# Reading a minibinder's interface with adenylate kinase isoenzyme 6

The surface this binder covers on adenylate kinase isoenzyme 6 has two parts: a helical face with exposed hydrophobic side chains, and a neighbouring stretch of strands and loops dotted with acidic residues. The 72-residue minibinder sets three helices against the first and runs its tail along the second.

Target sequence: MKLPNILLTGTPGVGKTTLGKELASRSGLKYVNVGDLAREGHLYDGYDEEYGCPILDEDRVVDELEPQMTEGGVIVDYHGCDFFPERWFHIVFVLRTDNGILYKRLETRGYHEKKLQDNIQCEIFQVLYEEAMASYKEEIVHQLPSNEPEQLEDNINQISKWIEQWVKDHNP

Starting binder: RKELAEKFYEALKDYVAEQSDDPDFVEKFSPTFKEMVEAFLDYTDGDEDGDDGDLLSFIRSVLRGPIRRRLI

Folding the sequences together gives this model.
């Protein structure tokens, strides 16, 4: 049975992880958090002292995921997307959160100073939306609002219907 | 140079005001926006032919590197 690959991207704090886990639970697709994958596999290429975090080894991430992506049926969650092979994804969702709401979410996570400023500016200037539009065909890139719990449920329902239709179309 | 910087700063303020649900965001990030405009003008060597789209593209390019590869 052919199954689709889905990218969930957007600024940290927009709700990618919550959406991705719920979609996986309801659809049976596999959820992959690139951040967790990197931590578990030590897929690092340095450390950023200013941000206090490891730096992702993009090439090793691609190598690690390639077998699963070839098999299909994967929901990938990460705040960057320009290093993934374009052929991996059948659809791309960019989650968007209003700037004030996102600011408070990131403060609650403990972000402060430069890390807080850079991440919120990333959403203000639509950096990840523009990265997705530059990396994938515009017809497969979709923005989703992610401000309130009702929007989360709407997004789950909309994407679940898309998955069902995609499976029907590719498994006659 | 000063007139050109003010033009871009005002355009940047307007852009942010349209994107934000918090009107205090323009004021909160004002020093950063002025720095962004000055960096853009240094990058273009003060070229008067640049426009608001060029400024936004520049800002996005500066922000993309630090955020994309960080496990944050």
């Amino acid at each position: 049975m052919k199954l689709p690959n889905i990218l969930l991207t957007g600024t940290p704090g927009v709700g990618k992880t919550t959406l991705g886990k719920e979609l996986a639970s309801r659809s049976g697709l596999k959820y992959v958090n690139v951040g967790d994958l990197a931590r578990e596999g030590h897929l690092y290429d340095g450390y950023d002292e200013e941000y206090g975090c490891p730096i992702l080894d993009e090439d090793r991430v691609v190598d690690e995921l390639e077998p699963q992506m070839t098999e299909g049926g994967v929901i990938v969650d990460y705040h960057g997307c320009d290093f993934f092979p374009e052929r991996w994804f059948h659809i791309v969702f960019v989650l968007r959160t209003d700037n004030g709401i996102l600011y408070k979410r990131l403060e609650t996570r403990g972000y402060h100073e430069k890390k807080l400023q850079d991440n919120i500016q990333c959403e203000i200037f639509q950096v990840l939306y523009e990265e997705a539009m530059a990396s994938y065909k515009e017809e497969i890139v979709h923005q989703l609002p992610s401000n309130e719990p009702e929007q989360l449920e709407d997004n789950i329902n909309q994407i679940s219907k898309w998955i069902e239709q995609w499976v029907k179309d590719h498994n006659p | 140079r000063k007139e050109l910087a003010e033009k871009f700063y005002e355009a940047l303020k307007d852009y942010v005001a349209e994107q934000s649900d918090d009107p205090d965001f323009v004021e909160k990030f004002s020093p950063t926006f002025k720095e962004m405009v000055e960096a853009f003008l240094d990058y273009t060597d003060g070229d008067e032919d640049g426009d608001d789209g060029d400024l936004l593209s520049f800002i996005r390019s500066v922000l993309r590197g630090p955020i994309r590869r960080r496990l944050i």

All structures and outcomes here are computed, with none measured in an experiment. Each round edits the best design so far and is judged against it.

## The helical face and the tail's tip

Round 1 makes R60Y/R64A. Binder R60 hydrogen-bonds to the backbone of target F125 and touches V127 and E130, while binder R64 touches V127 and forms a salt bridge with E131. After these edits, how well does the binder bind?

Prediction: Probably far less well. No reliable bound arrangement emerges, so there are no new contacts to read. Removing two positive charges beside the target's glutamates is a plausible cause.

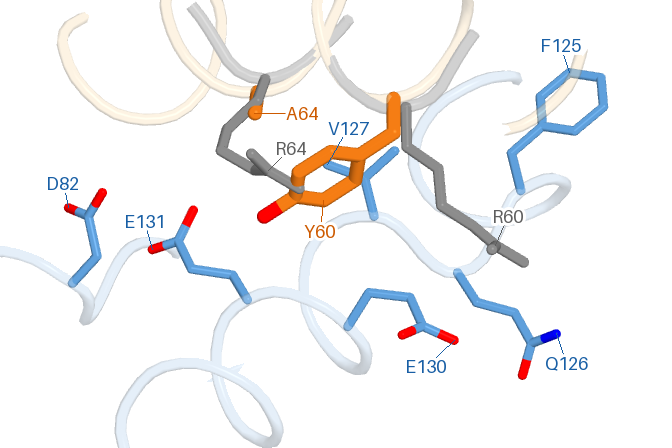
R60Y/R64A near target F125, V127, E130 and E131, with old side chains gray, new ones orange and target residues blue. Throughout, dashed lines are the polar contacts of just the one model drawn; only those that persist from model to model count as bonds in the text.

Round 2 makes Y15F/F33V. Both original binder rings rest on target F125, and Y15 also hydrogen-bonds to target Q126. What is the expected effect on binding?

Prediction: Expected to diminish it. Binder F15 keeps F125 but lacks the hydroxyl for Q126, and the shorter V33 has no lasting contact. Either loss could matter.

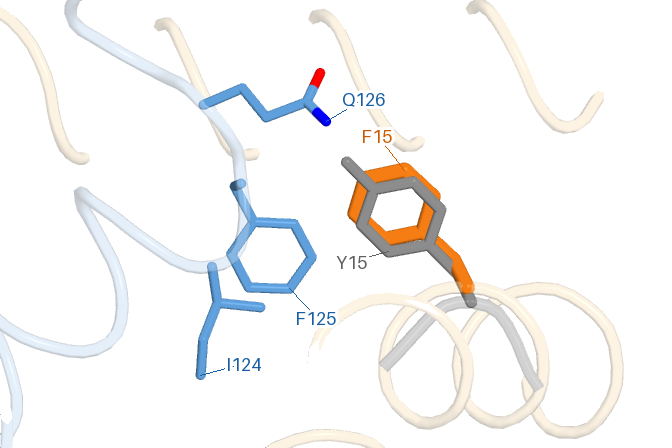
Y15F beside target I124, F125 and Q126.

Round 3 makes F25I/I72V. Binder F25 lies against target N99, G100, Y103, I120 and I124. Binder I72 touches target P12 and K115, and its backbone bonds to Y111. Does binding come out better or worse?

Prediction: Neither; it looks about equal, and the edits are not kept. Binder I25 retains only N99 and I124, and V72 only the backbone bond, suggesting that the lost packing contributes little.

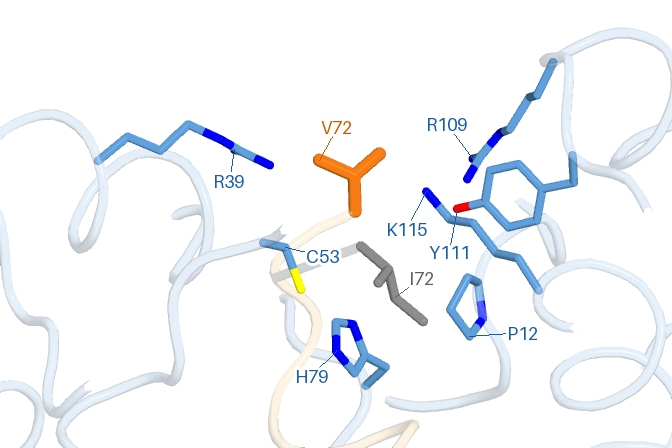
I72V near target P12, Y111 and K115.

Round 4 makes P66K/I72P. Binder P66 only grazes target Y51, and I72 sits by target P12, Y111 and K115. How is binding affected?

Prediction: Positively, and both edits are carried forward. Binder K66 forms a salt bridge with target D118, despite the like charge of K114 nearby, and P72 rests on target P12 and H79. The new charge pair may help, as may moving a proline from a helix to the tail, but the effects cannot be separated.

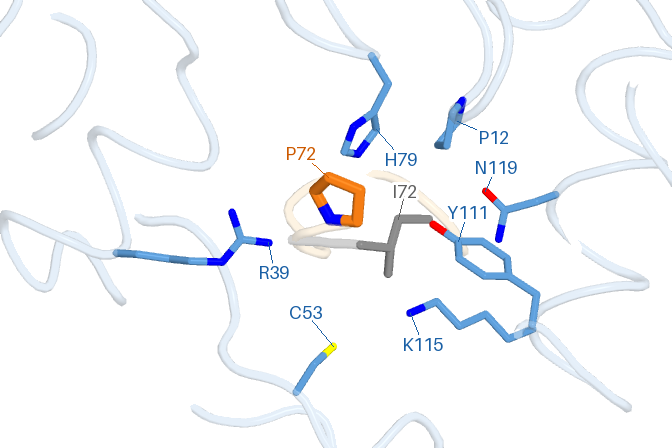
I72P near target P12, H79 and Y111.

## The third helix and the tail

Round 5 makes K66W/L71W. Binder K66 pairs with target D118, and L71 nestles against target A38, R39 and Y44. How well does the edited binder bind?

Prediction: Probably far less well. Binder W66 touches target Y51 and K114 but cannot form the salt bridge, while W71 merely brushes G35, R39, H79 and Y111. Tryptophan may be too bulky for the leucine's site.

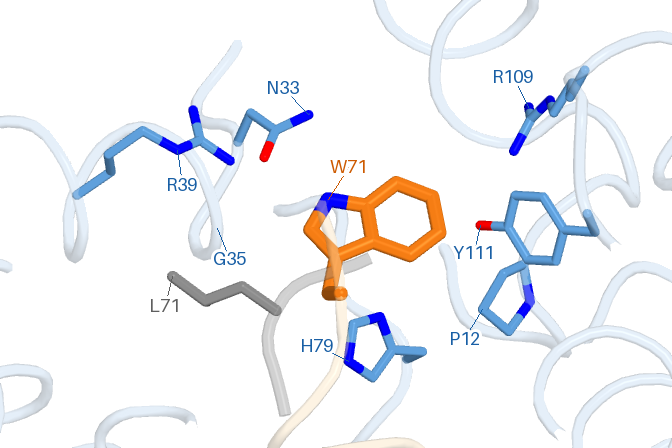
L71W near target G35, R39, H79 and Y111.

Round 6 makes L63S/R69Y. Binder L63 covers target Q121, C122, F125 and V127. Binder R69 pairs with target D45, touches I55, L56 and E58, and bonds to the L56 backbone. What effect should we expect?

Prediction: Binding is expected to diminish. Binder S63 reaches only Q121, with a hydrogen bond, and Y69 only I55. Hydrophobic cover and a charge pair disappear together, and both may contribute.

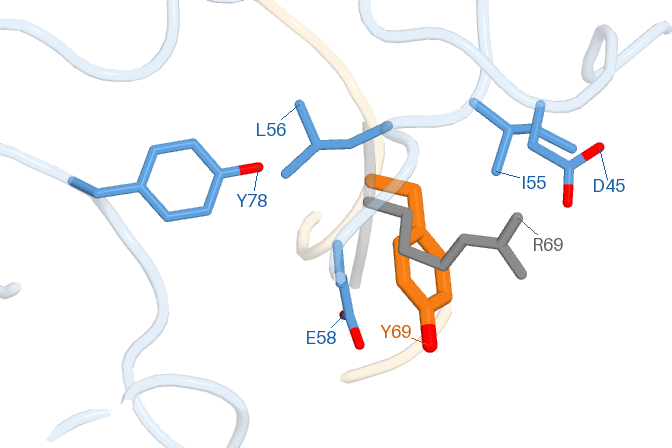
R69Y near target D45, I55, L56 and E58.

Round 7 makes I59Y/L63N. Binder I59 and L63 both press on target F125, with L63 also reaching Q121, C122 and V127. Is binding better or worse?

Prediction: Far worse. Binder Y59 still meets F125, but N63 keeps only Q121 and C122. A polar residue at 63 again abandons F125 and V127, a likely cost, though the larger tyrosine may also crowd the site.

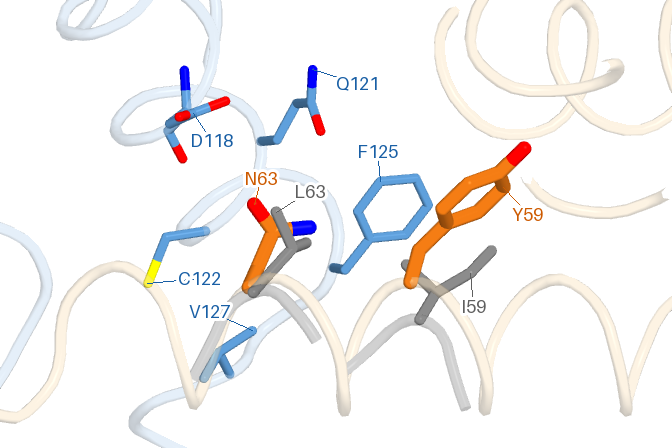
I59Y/L63N around target Q121, C122, F125 and V127.

Round 8 makes R64V/R70L. Binder R64 now forms salt bridges with target D82 and E131, besides touching V127. Binder R70 lies on target Y51 and C53, its backbone bonded to H79. How does binding respond?

Prediction: Negatively. Binder V64 touches V127 and E131 without any salt bridge, while L70 keeps Y51 and the H79 bond and trades C53 for K115. The lost charge pairs at 64 seem the likelier explanation.

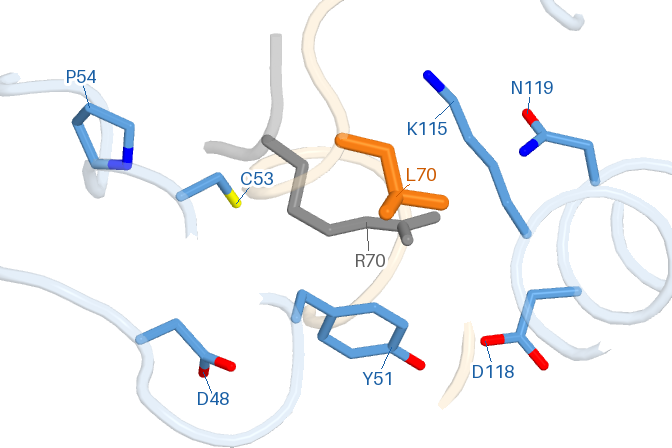
R70L near target Y51, C53 and K115.

Round 9 makes S20I/R68Y. Binder S20 skims target N99, and R68 forms salt bridges with target E58 and D82. How well does this version bind?

Prediction: Probably less well. Yet binder I20 packs against target N99 and I124, and Y68 meets G80, D82, F83 and E131, with hydrogen bonds to D82, E131 and nearby backbone. Added contacts apparently need not repay the loss of a well-placed charge.

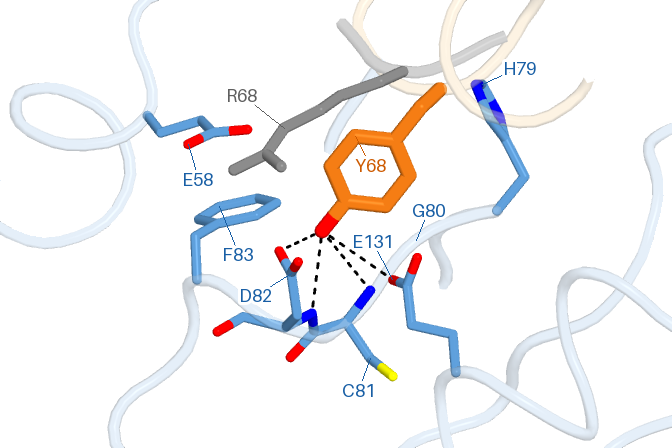
R68Y among target E58, D82, F83 and E131.

Round 10 makes I67Q/R69L. Binder I67 touches target C122 and bonds through its backbone to H79. Binder R69 pairs with target D45 and runs along I55, L56 and E58. What is the expected effect?

Prediction: Expected to diminish binding. Binder Q67 keeps its partners and adds target P12, while L69 touches D48, Y51 and I55. Like tyrosine earlier, leucine loses the D45 bridge and the L56 backbone bonds, a possible shared cause.

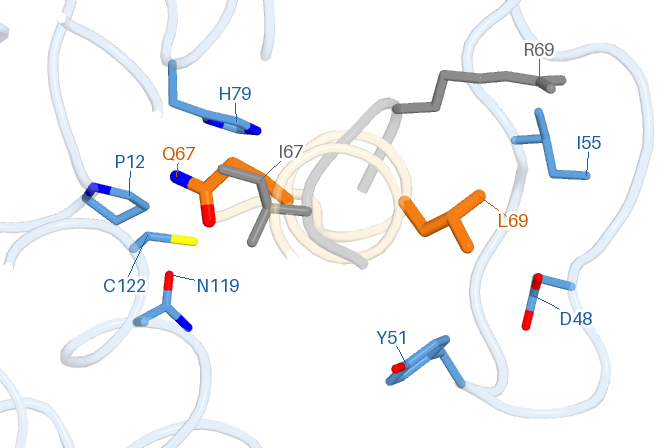
I67Q/R69L near target D48, Y51, I55, H79 and C122.

Round 11 makes K66M/R70Y. Binder K66 bridges to target D118, and R70 contacts target Y51, C53 and H79. Does this leave binding better or worse?

Prediction: Worse. Binder M66 touches Y51 and D118, while Y70 meets Y51, K115 and D118, hydrogen-bonding to the last. Neutral contacts may be a poor substitute for the D118 salt bridge, though the H79 bond is lost as well.

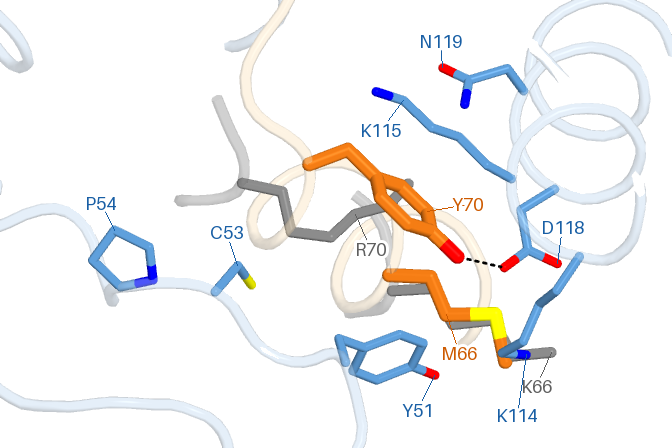
K66M/R70Y near target Y51, K115 and D118.

Round 12 makes R60K/R68F. Binder R60 bonds to the backbone of target F125 and touches V127 and E130, while R68 pairs with target E58 and D82. How is binding affected?

Prediction: Negatively. Binder K60 exchanges its backbone partner for a salt bridge with E130, and F68 lies against target G80, D82, L128 and E131. Both rings tried at 68 accompany a decline, suggesting that this acidic patch prefers a positive charge.

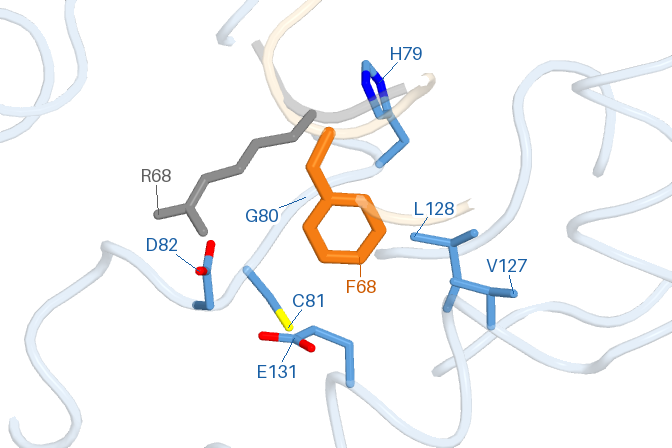
R68F near target G80, D82, L128 and E131.

## The helical bundle and the interface edges

Round 13 makes F33H/L71H. Binder F33 now only grazes target F125, and L71 sits against target A38, R39 and Y44. How well does the binder bind afterwards?

Prediction: Probably far less well, and its placement shifts. Binder H33 makes no lasting contact, while H71 moves to target P12, H79, Y111 and N119. Like tryptophan, histidine leaves A38 and Y44, so the leucine may be anchoring the tail.

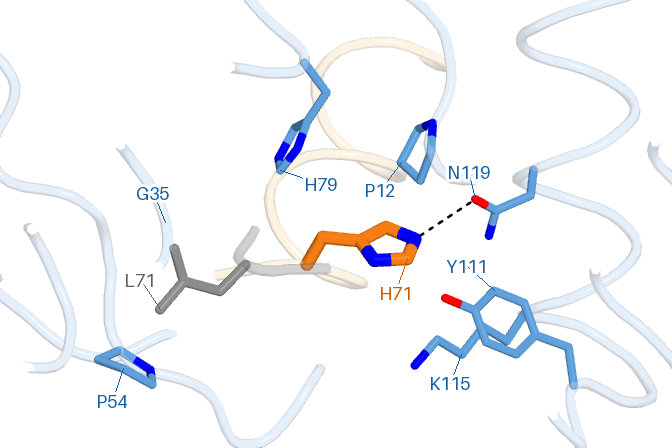
L71H near target P12, H79, Y111 and N119.

Round 14 makes Y15F/R70K. Binder Y15 contacts target F125 and Q126, and R70 contacts target Y51, C53 and H79. What should we expect of binding?

Prediction: Essentially no effect, so the edits are not kept. Binder K70 preserves those contacts and adds a salt bridge with target D48. Binder F15 keeps F125, while binder Q19 takes over the bond to Q126. This casts suspicion on F33V in round 2, although the surrounding design differs.

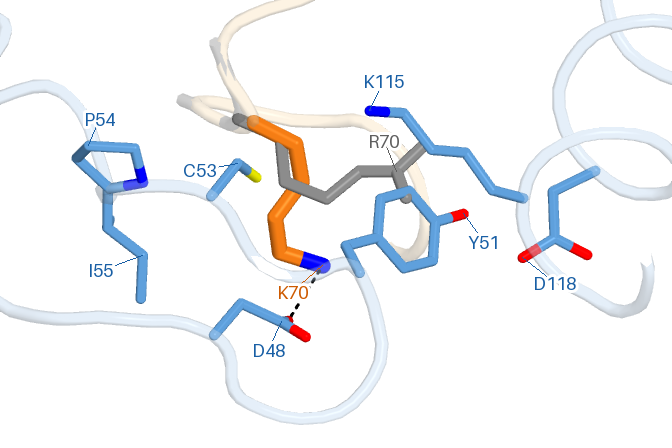
R70K near target D48, Y51 and C53.

Round 15 makes K2S/D24F. Neither binder K2 nor D24 has a stable contact with the target. Is binding better or worse?

Prediction: Better, and both edits are kept. Binder S2 stays clear of the target, while F24 settles against target Y103. Extra aromatic packing at the edge is the likely reason, although it is never tested alone.

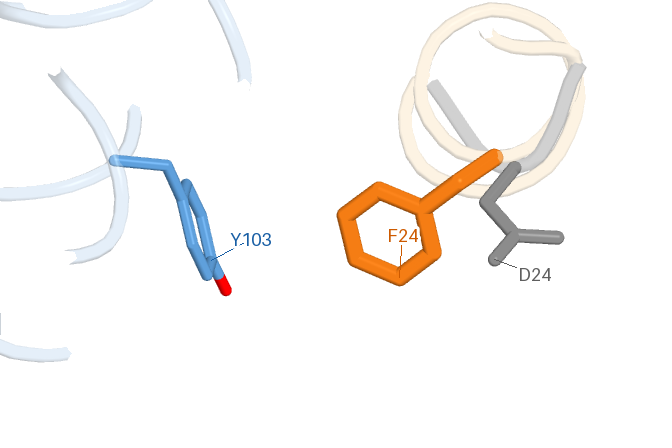
D24F beside target Y103.

## The whole interface

The best design overall carries K2S/D24F/P66K/I72P. It is predicted to bind better than the starting binder, with a confidently modelled interface.

Final binder: RSELAEKFYEALKDYVAEQSDDPFFVEKFSPTFKEMVEAFLDYTDGDEDGDDGDLLSFIRSVLRGKIRRRLP

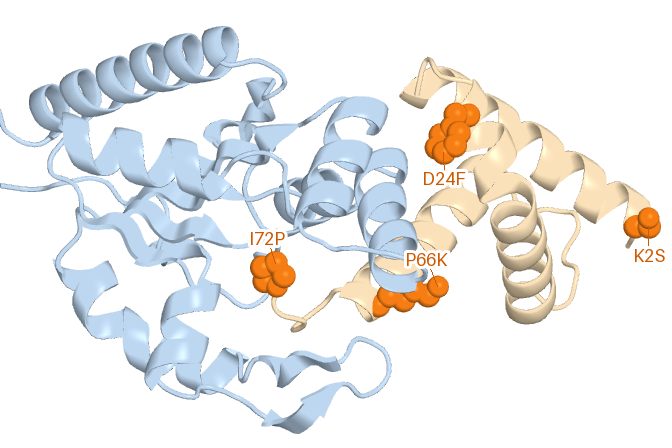
The final complex, with the target pale blue, the binder pale orange and side chains that differ from the start as orange spheres.

What does this target want? Because the edits come in pairs, each preference is an inference. The predictions favor a hydrophobic cradle around target F125, built from binder L12, Y15, V16, F33, M36, L56, I59 and L63. They also favor an aromatic ring at binder 24, against target Y103, and a leucine at binder 71, against target A38 and Y44.

Around these contacts, they favor positive charge: binder R64 for target D82 and E131, K66 for D118, and R68 for E58 and D82. Arginine also looks preferable at binder 60, which bonds to the F125 backbone, and at 69, although R69 touches only target I55 in the final model. Binder positions 15, 25 and 72 appear more forgiving, and 70 seems to accept lysine.

The predictions argue against polar residues at binder 63, rings at 71, and trading the positive side chains for neutral ones, even when the replacement touches more of the target.